# Designing a minibinder for a Rieske domain-containing protein

The target is a Rieske domain-containing protein from Bradyrhizobium.

Target sequence: MTTTTTSWKHLCAAAKLREGEPLGFTVDELRIGLYKIDDEIFATDDVCPHAFALLSTGFIEGHVVECPLHGAMFDVRNGECHAGDYDDIRVFPVEVRDGEVYVNIDGAAAA

Starting binder: SRDRFFEFVASIFGRPEQLANGPFGRFLRRAERNGNYEPFLENARFFGATDESLRYLLAETEENIEYYRDSDPAKVEFLELLRAILRAVLRQ

All structures and outcomes here are computed predictions of binding, and none comes from an experiment.

## Helix 4 and the target loops around F52

The first variant, F47M, ranks higher than the starting design. In the binder's helix 4, F47 lies against target V47, F52, A53 and L54. Methionine keeps A53 and reaches target L69, while the neighbouring binder residue F46 picks up F52. A flexible hydrophobic chain may fit this space more easily than a rigid ring. This variant becomes the reference, the best design so far, on which further replacements are made.

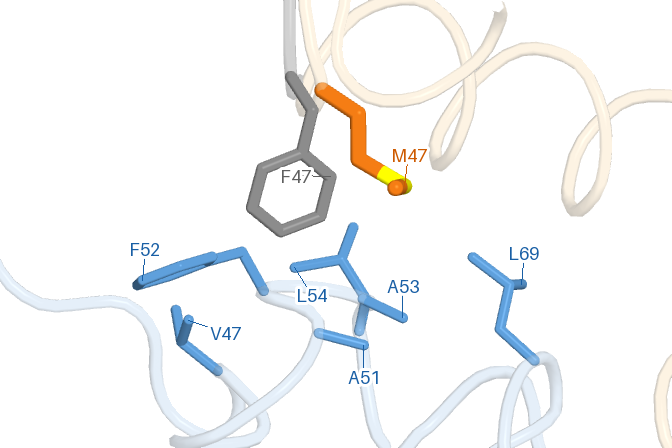
F47M beside target V47, F52, A53, L54 and L69, with the old side chain in gray, the new one in orange and the target's residues in blue. Each close-up shows one of several predicted models, with close polar atoms joined by dashes; the description keeps to bonds found in a majority of the models.

L19Y+F27L+F46R ranks far lower and is set aside. Binder position 19 has no stable contact with either side chain. In helix 3, F27 spans target T57, F59 and P68, whereas leucine retains only P68. R46 stays against target V47 and L54 and hydrogen-bonds to the F52 backbone, but the salt bridge from binder E42 to target R31 disappears. Reduced aromatic contact and a positive charge near R31 could both contribute.

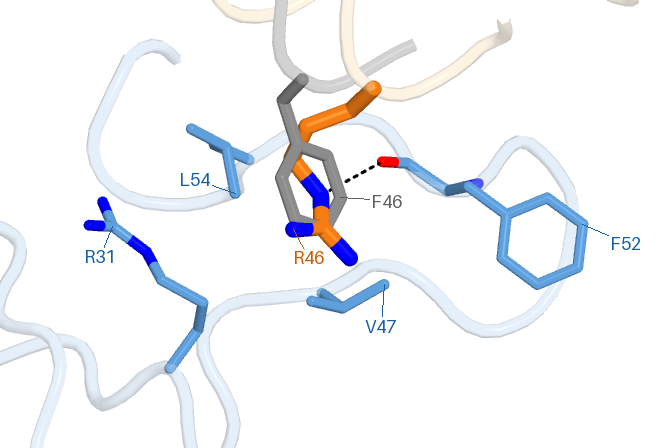
F46R with target R31, V47, F52 and L54.

The variant R4W+R30F+F46N also ranks far below the reference, with no reliable placement on the target. In the reference, binder R4 touches target F52, R30 hydrogen-bonds to the backbone of target T57 and G58, and F46 covers target R31, V47, F52 and L54. Phenylalanine cannot supply R30's bonds, and asparagine is small and polar for F46's largely hydrophobic site, but their effects cannot be separated.

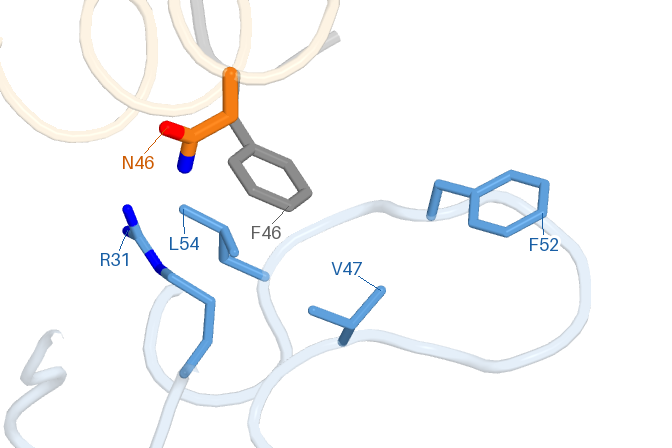
F46N overlaid on the reference's pose, with target R31, V47, F52 and L54.

## The target loop at P68, L69 and H70

F8M+F24L ranks lower. F8, in the binder's helix 1, touches target L69 and H70, and methionine keeps only L69. F24, in helix 3, rests against L69 and shares a backbone-to-backbone hydrogen bond with target P68, whereas L24 only grazes these residues. Leucine has the same backbone groups as phenylalanine, so the loss of that bond suggests that side-chain packing helps hold the main chain in position.

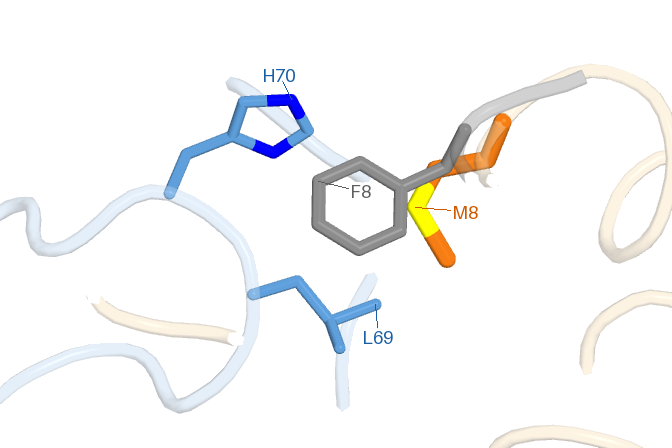
F8M next to target L69 and H70.

With P16I, the ranking is essentially unchanged, and the reference keeps its proline. Neither side chain at this helix 2 position makes a lasting contact with the target. Binder M47 loses touch with target A53, which suggests that this contact matters little.

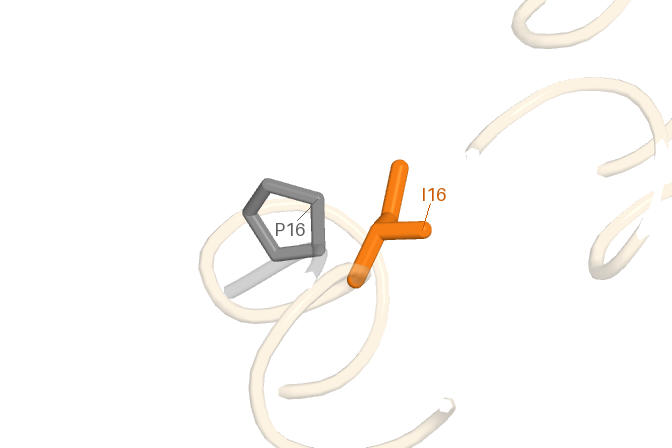
P16I, with no target residue near enough to be drawn.

F24W+N43Y ranks far lower, and its binding position is uncertain. Binder N43, in helix 4, normally touches target L54 and hydrogen-bonds to its backbone and to T57. Tyrosine is unlikely to reproduce the short reach of that amide, while tryptophan adds bulk where F24 meets target P68 and L69. Either replacement could crowd the interface.

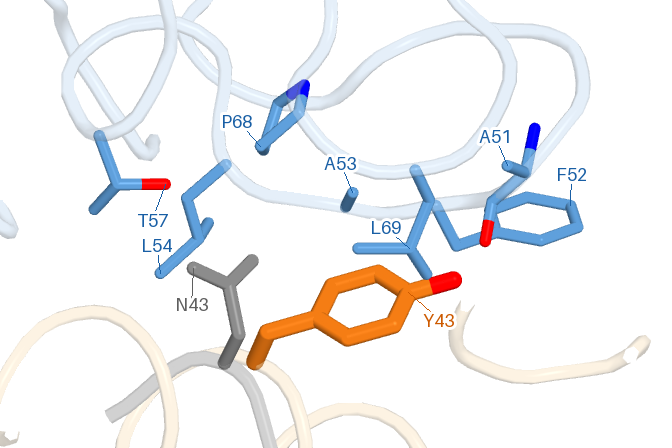
N43Y superimposed on the reference's pose, among target residues including L54, T57, P68 and L69.

## Helix 3, the target's F59 strand and neighbouring contacts

On its own, R30Q ranks lower. Binder R30 lies along target F59 and hydrogen-bonds to the backbone of T57 and G58. The shorter glutamine loses those bonds and only brushes F59, and binder F27 also loses its contacts with T57 and F59. Being polar is apparently insufficient here: arginine's length and its hydrogen-donating tip seem to matter.

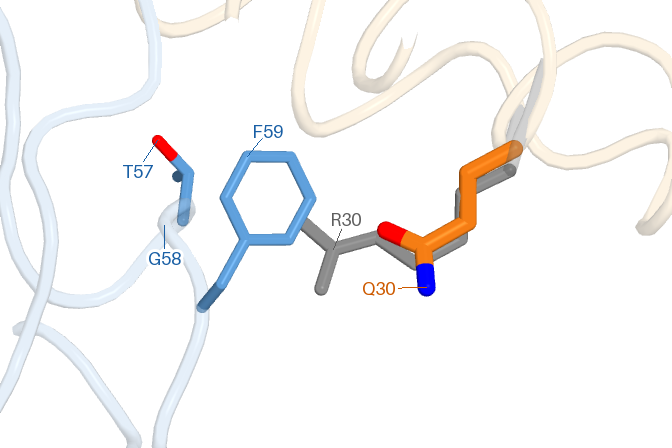
R30Q with target T57, G58 and F59.

R30A likewise ranks below the reference. Alanine still touches target F59, but its methyl group cannot hydrogen-bond to T57 or G58. Since both alanine and glutamine lose these backbone bonds, the bonds are the likeliest reason for arginine's advantage. R30 stays.

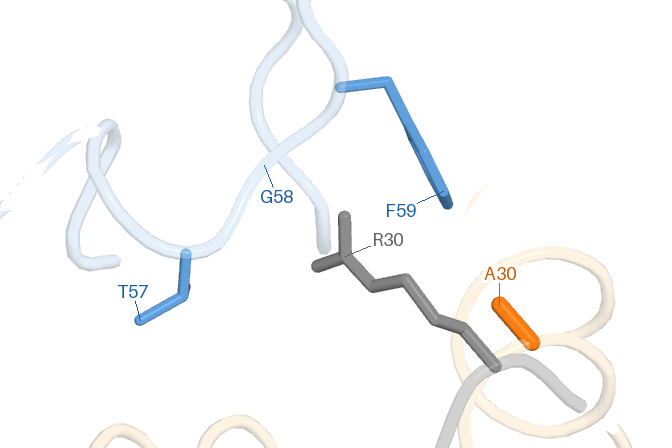
R30A with target T57, G58 and F59.

The combination F8R+F24M+E42S ranks far lower and yields no trustworthy model of the complex. It removes both of the binder's rings beside target L69, putting a charged residue in place of one. Serine also lacks the charge and reach that let binder E42 pair with target R31. Any of these changes could contribute.

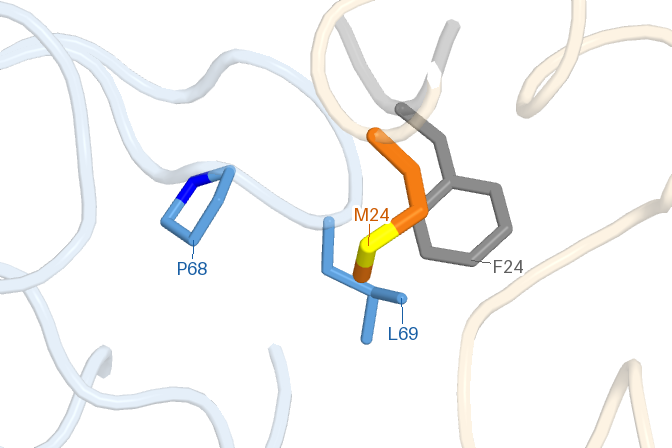
F24M beside target P68 and L69.

R26P+F46L falls far lower in the ranking too, again without a dependable pose. Binder R26 leans against target F59 and forms a salt bridge with E66. Proline cannot make that bridge and may distort helix 3. Leucine keeps position 46 hydrophobic but offers less surface for target V47, F52 and L54, although its own effect is unresolved.

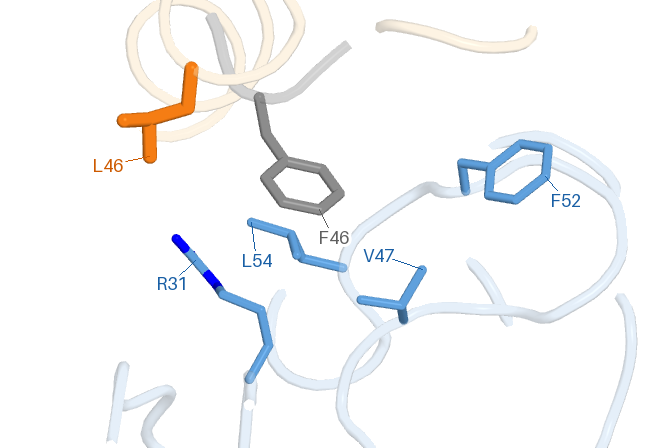
F46L placed on the reference's pose, with target R31, V47, F52 and L54.

R26F alone ranks far lower, and the binder cannot be placed with confidence. A ring might in principle stack against target F59, but it offers no charge to target E66. Arginine serves both, with a hydrocarbon stem and a positive tip. This single replacement shows that position 26 is sensitive even without a proline, probably because the salt bridge is needed.

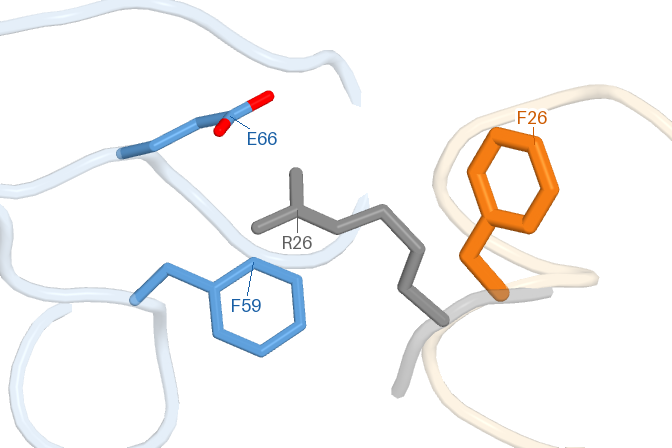
R26F near target F59 and E66.

## Contacts around target E66, H70 and R31

L19Y+P23S ranks higher and becomes the new reference. Binder P23, in helix 3, touches target H70 and G71 but cannot donate a hydrogen bond. Serine bonds to target E66 and the G71 backbone, while Y19 makes a light contact with H70 that leucine lacked. The small hydroxyl side chain looks well suited to this polar spot, though the gain belongs to the pair. L19Y also appeared in a variant that ranked far lower, a reminder that a combination says little about each member.

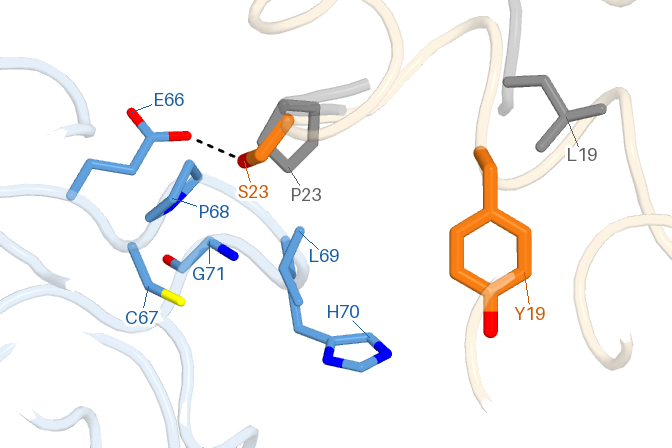
P23S and L19Y beside the target stretch from E66 to G71.

Next, E42Q+F46Y ranks lower. Binder Y46 keeps the same target partners as phenylalanine: R31, V47, F52 and L54. Q42, however, loses the salt bridge to R31 and only skims L54 and T57. The contacts point toward the missing negative charge, although placing tyrosine's hydroxyl in a hydrophobic site could also carry a cost.

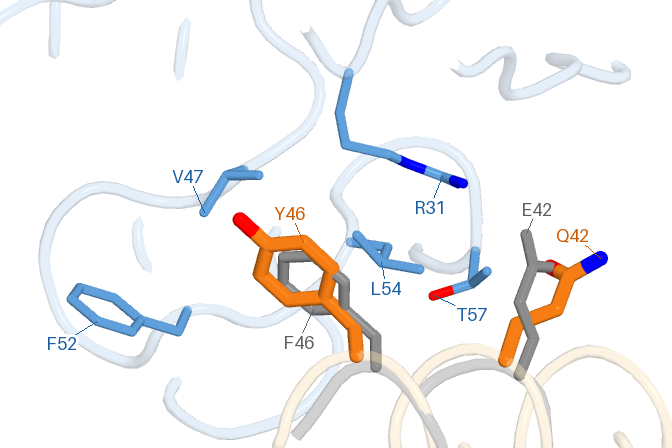
F46Y and E42Q with target R31, V47, F52, L54 and T57.

Y19H+F24S+F27V ranks far beneath the reference and has no credible docked arrangement. Binder Y19 has only a slight contact with target H70 to lose. F24 and F27, by contrast, together cover target T57, F59, P68 and L69. Shrinking both probably leaves that surface poorly filled, and may loosen the binder's own fold.

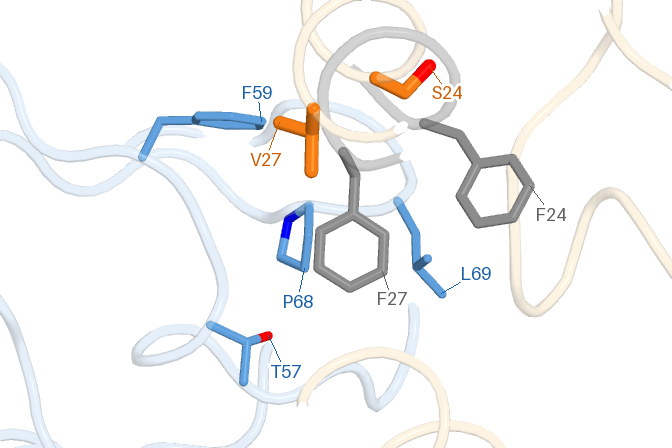
F27V and F24S laid over the reference's pose, with target T57, F59, P68 and L69.

## Helix 1 and the face formed by helices 3 and 4

R4P+K75V+L86I ranks higher, and all three replacements are carried into the reference. Binder P4 touches target F52, just as arginine does, while positions 75 and 86 in helix 6 have no persistent target contact before or after. The contacts do not explain the gain. Proline is often tolerated near the start of a helix, and the helix 6 replacements might affect the fold, but none is tested alone.

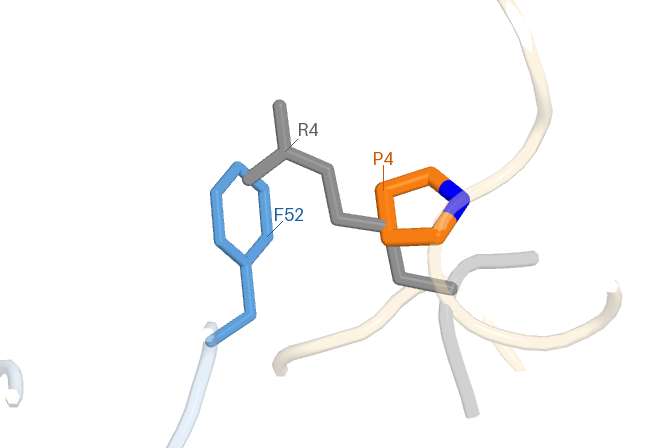
R4P beside target F52.

For F8W+E42Y, the ranking is far lower. Binder W8 touches target L69 as F8 does, gaining no new partner from its larger ring. Y42 contacts target L54 and T57 and hydrogen-bonds to R31, but the salt bridge is gone, and binder N43 loses its packing against L54. A neutral hydrogen bond may be a poor substitute for the charge pair, which would fit the other replacements of E42, though tryptophan could share the blame.

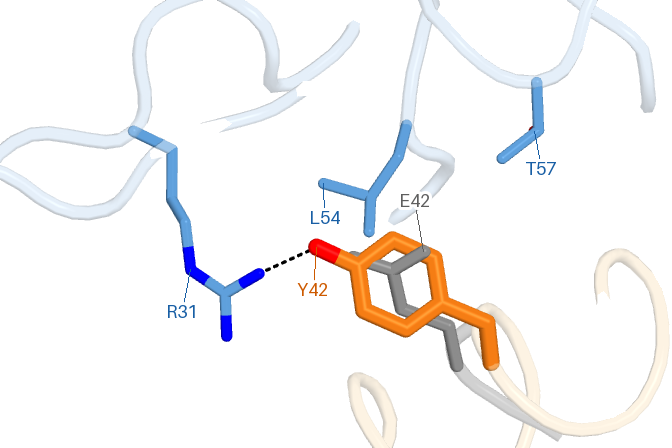
E42Y with target R31, L54 and T57.

The single replacement F27S ranks lower. Serine stays in touch with target F59 but gives up T57 and P68. Binder S23 gains a contact with P68, while N43 loses its packing against target L54. The broad ring of F27 appears useful for spanning this surface, in line with the combinations that put leucine or valine here.

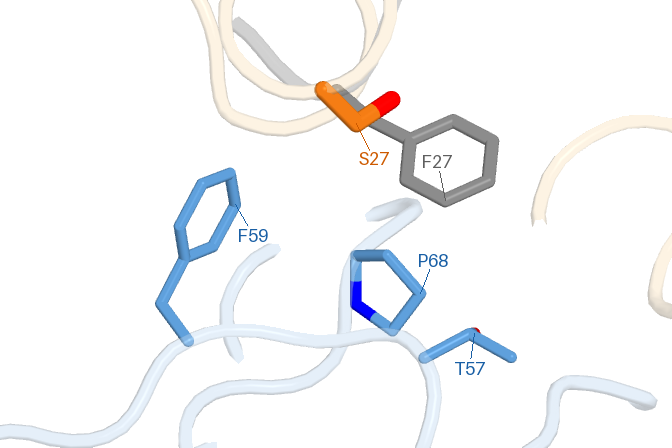
F27S with target T57, F59 and P68.

S23Y+E42Y+N43W ranks far lower, leaving the binder's placement unresolved. Large aromatics replace the binder residues that bond to target E66, R31, and L54 and T57, respectively. Lost polar pairings and crowding are both plausible causes, and the reference is unchanged.

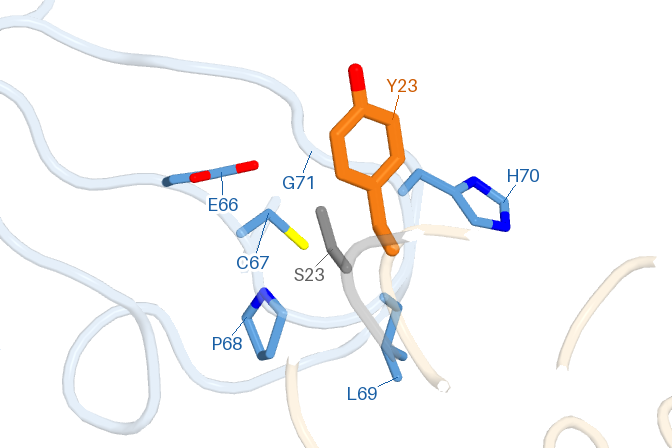
S23Y beside the target stretch from E66 to G71.

## What the target wants from a binder

The best design overall carries R4P+L19Y+P23S+F47M+K75V+L86I and ranks far higher than the start, with a confidently predicted interface.

Final binder: SRDPFFEFVASIFGRPEQYANGSFGRFLRRAERNGNYEPFLENARFMGATDESLRYLLAETEENIEYYRDSDPAVVEFLELLRAIIRAVLRQ

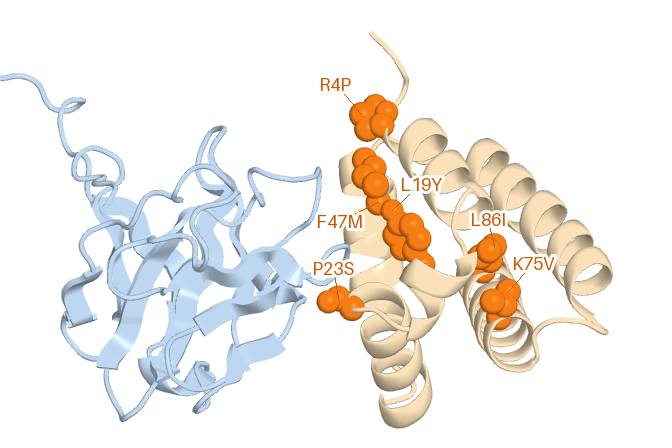
The whole final complex, with the target in pale blue, the binder in pale orange and the side chains that differ from the start as orange spheres.

The predictions favor a hydrophobic interface held in place by specific polar contacts, mostly from helices 3 and 4. Binder F27 spans target T57, F59 and P68, and flexible M47 meets F52 and L69 in the final model. Single replacements support both choices. The case for phenylalanine at binder positions 8 and 24, against target L69, and at 46, against V47, F52 and L54, rests on combinations.

Among the polar residues, the clearest predicted preferences are for binder R26, paired with target E66, and R30, reaching the backbone of T57 and G58. Combinations also favor a negative charge at binder position 42 for target R31, a compact amide at 43 for L54 and T57, and a small hydroxyl at 23 for E66. Binder Y19 hydrogen-bonds to target H70 in the final model, though its separate benefit is unknown.

The predictions argue against shrinking F27 or its partner F24, shortening R30, removing the charges at 26 and 42, or putting bulky rings at 23 and 43. They favor keeping side chains whose size and polarity already match the target residues opposite them.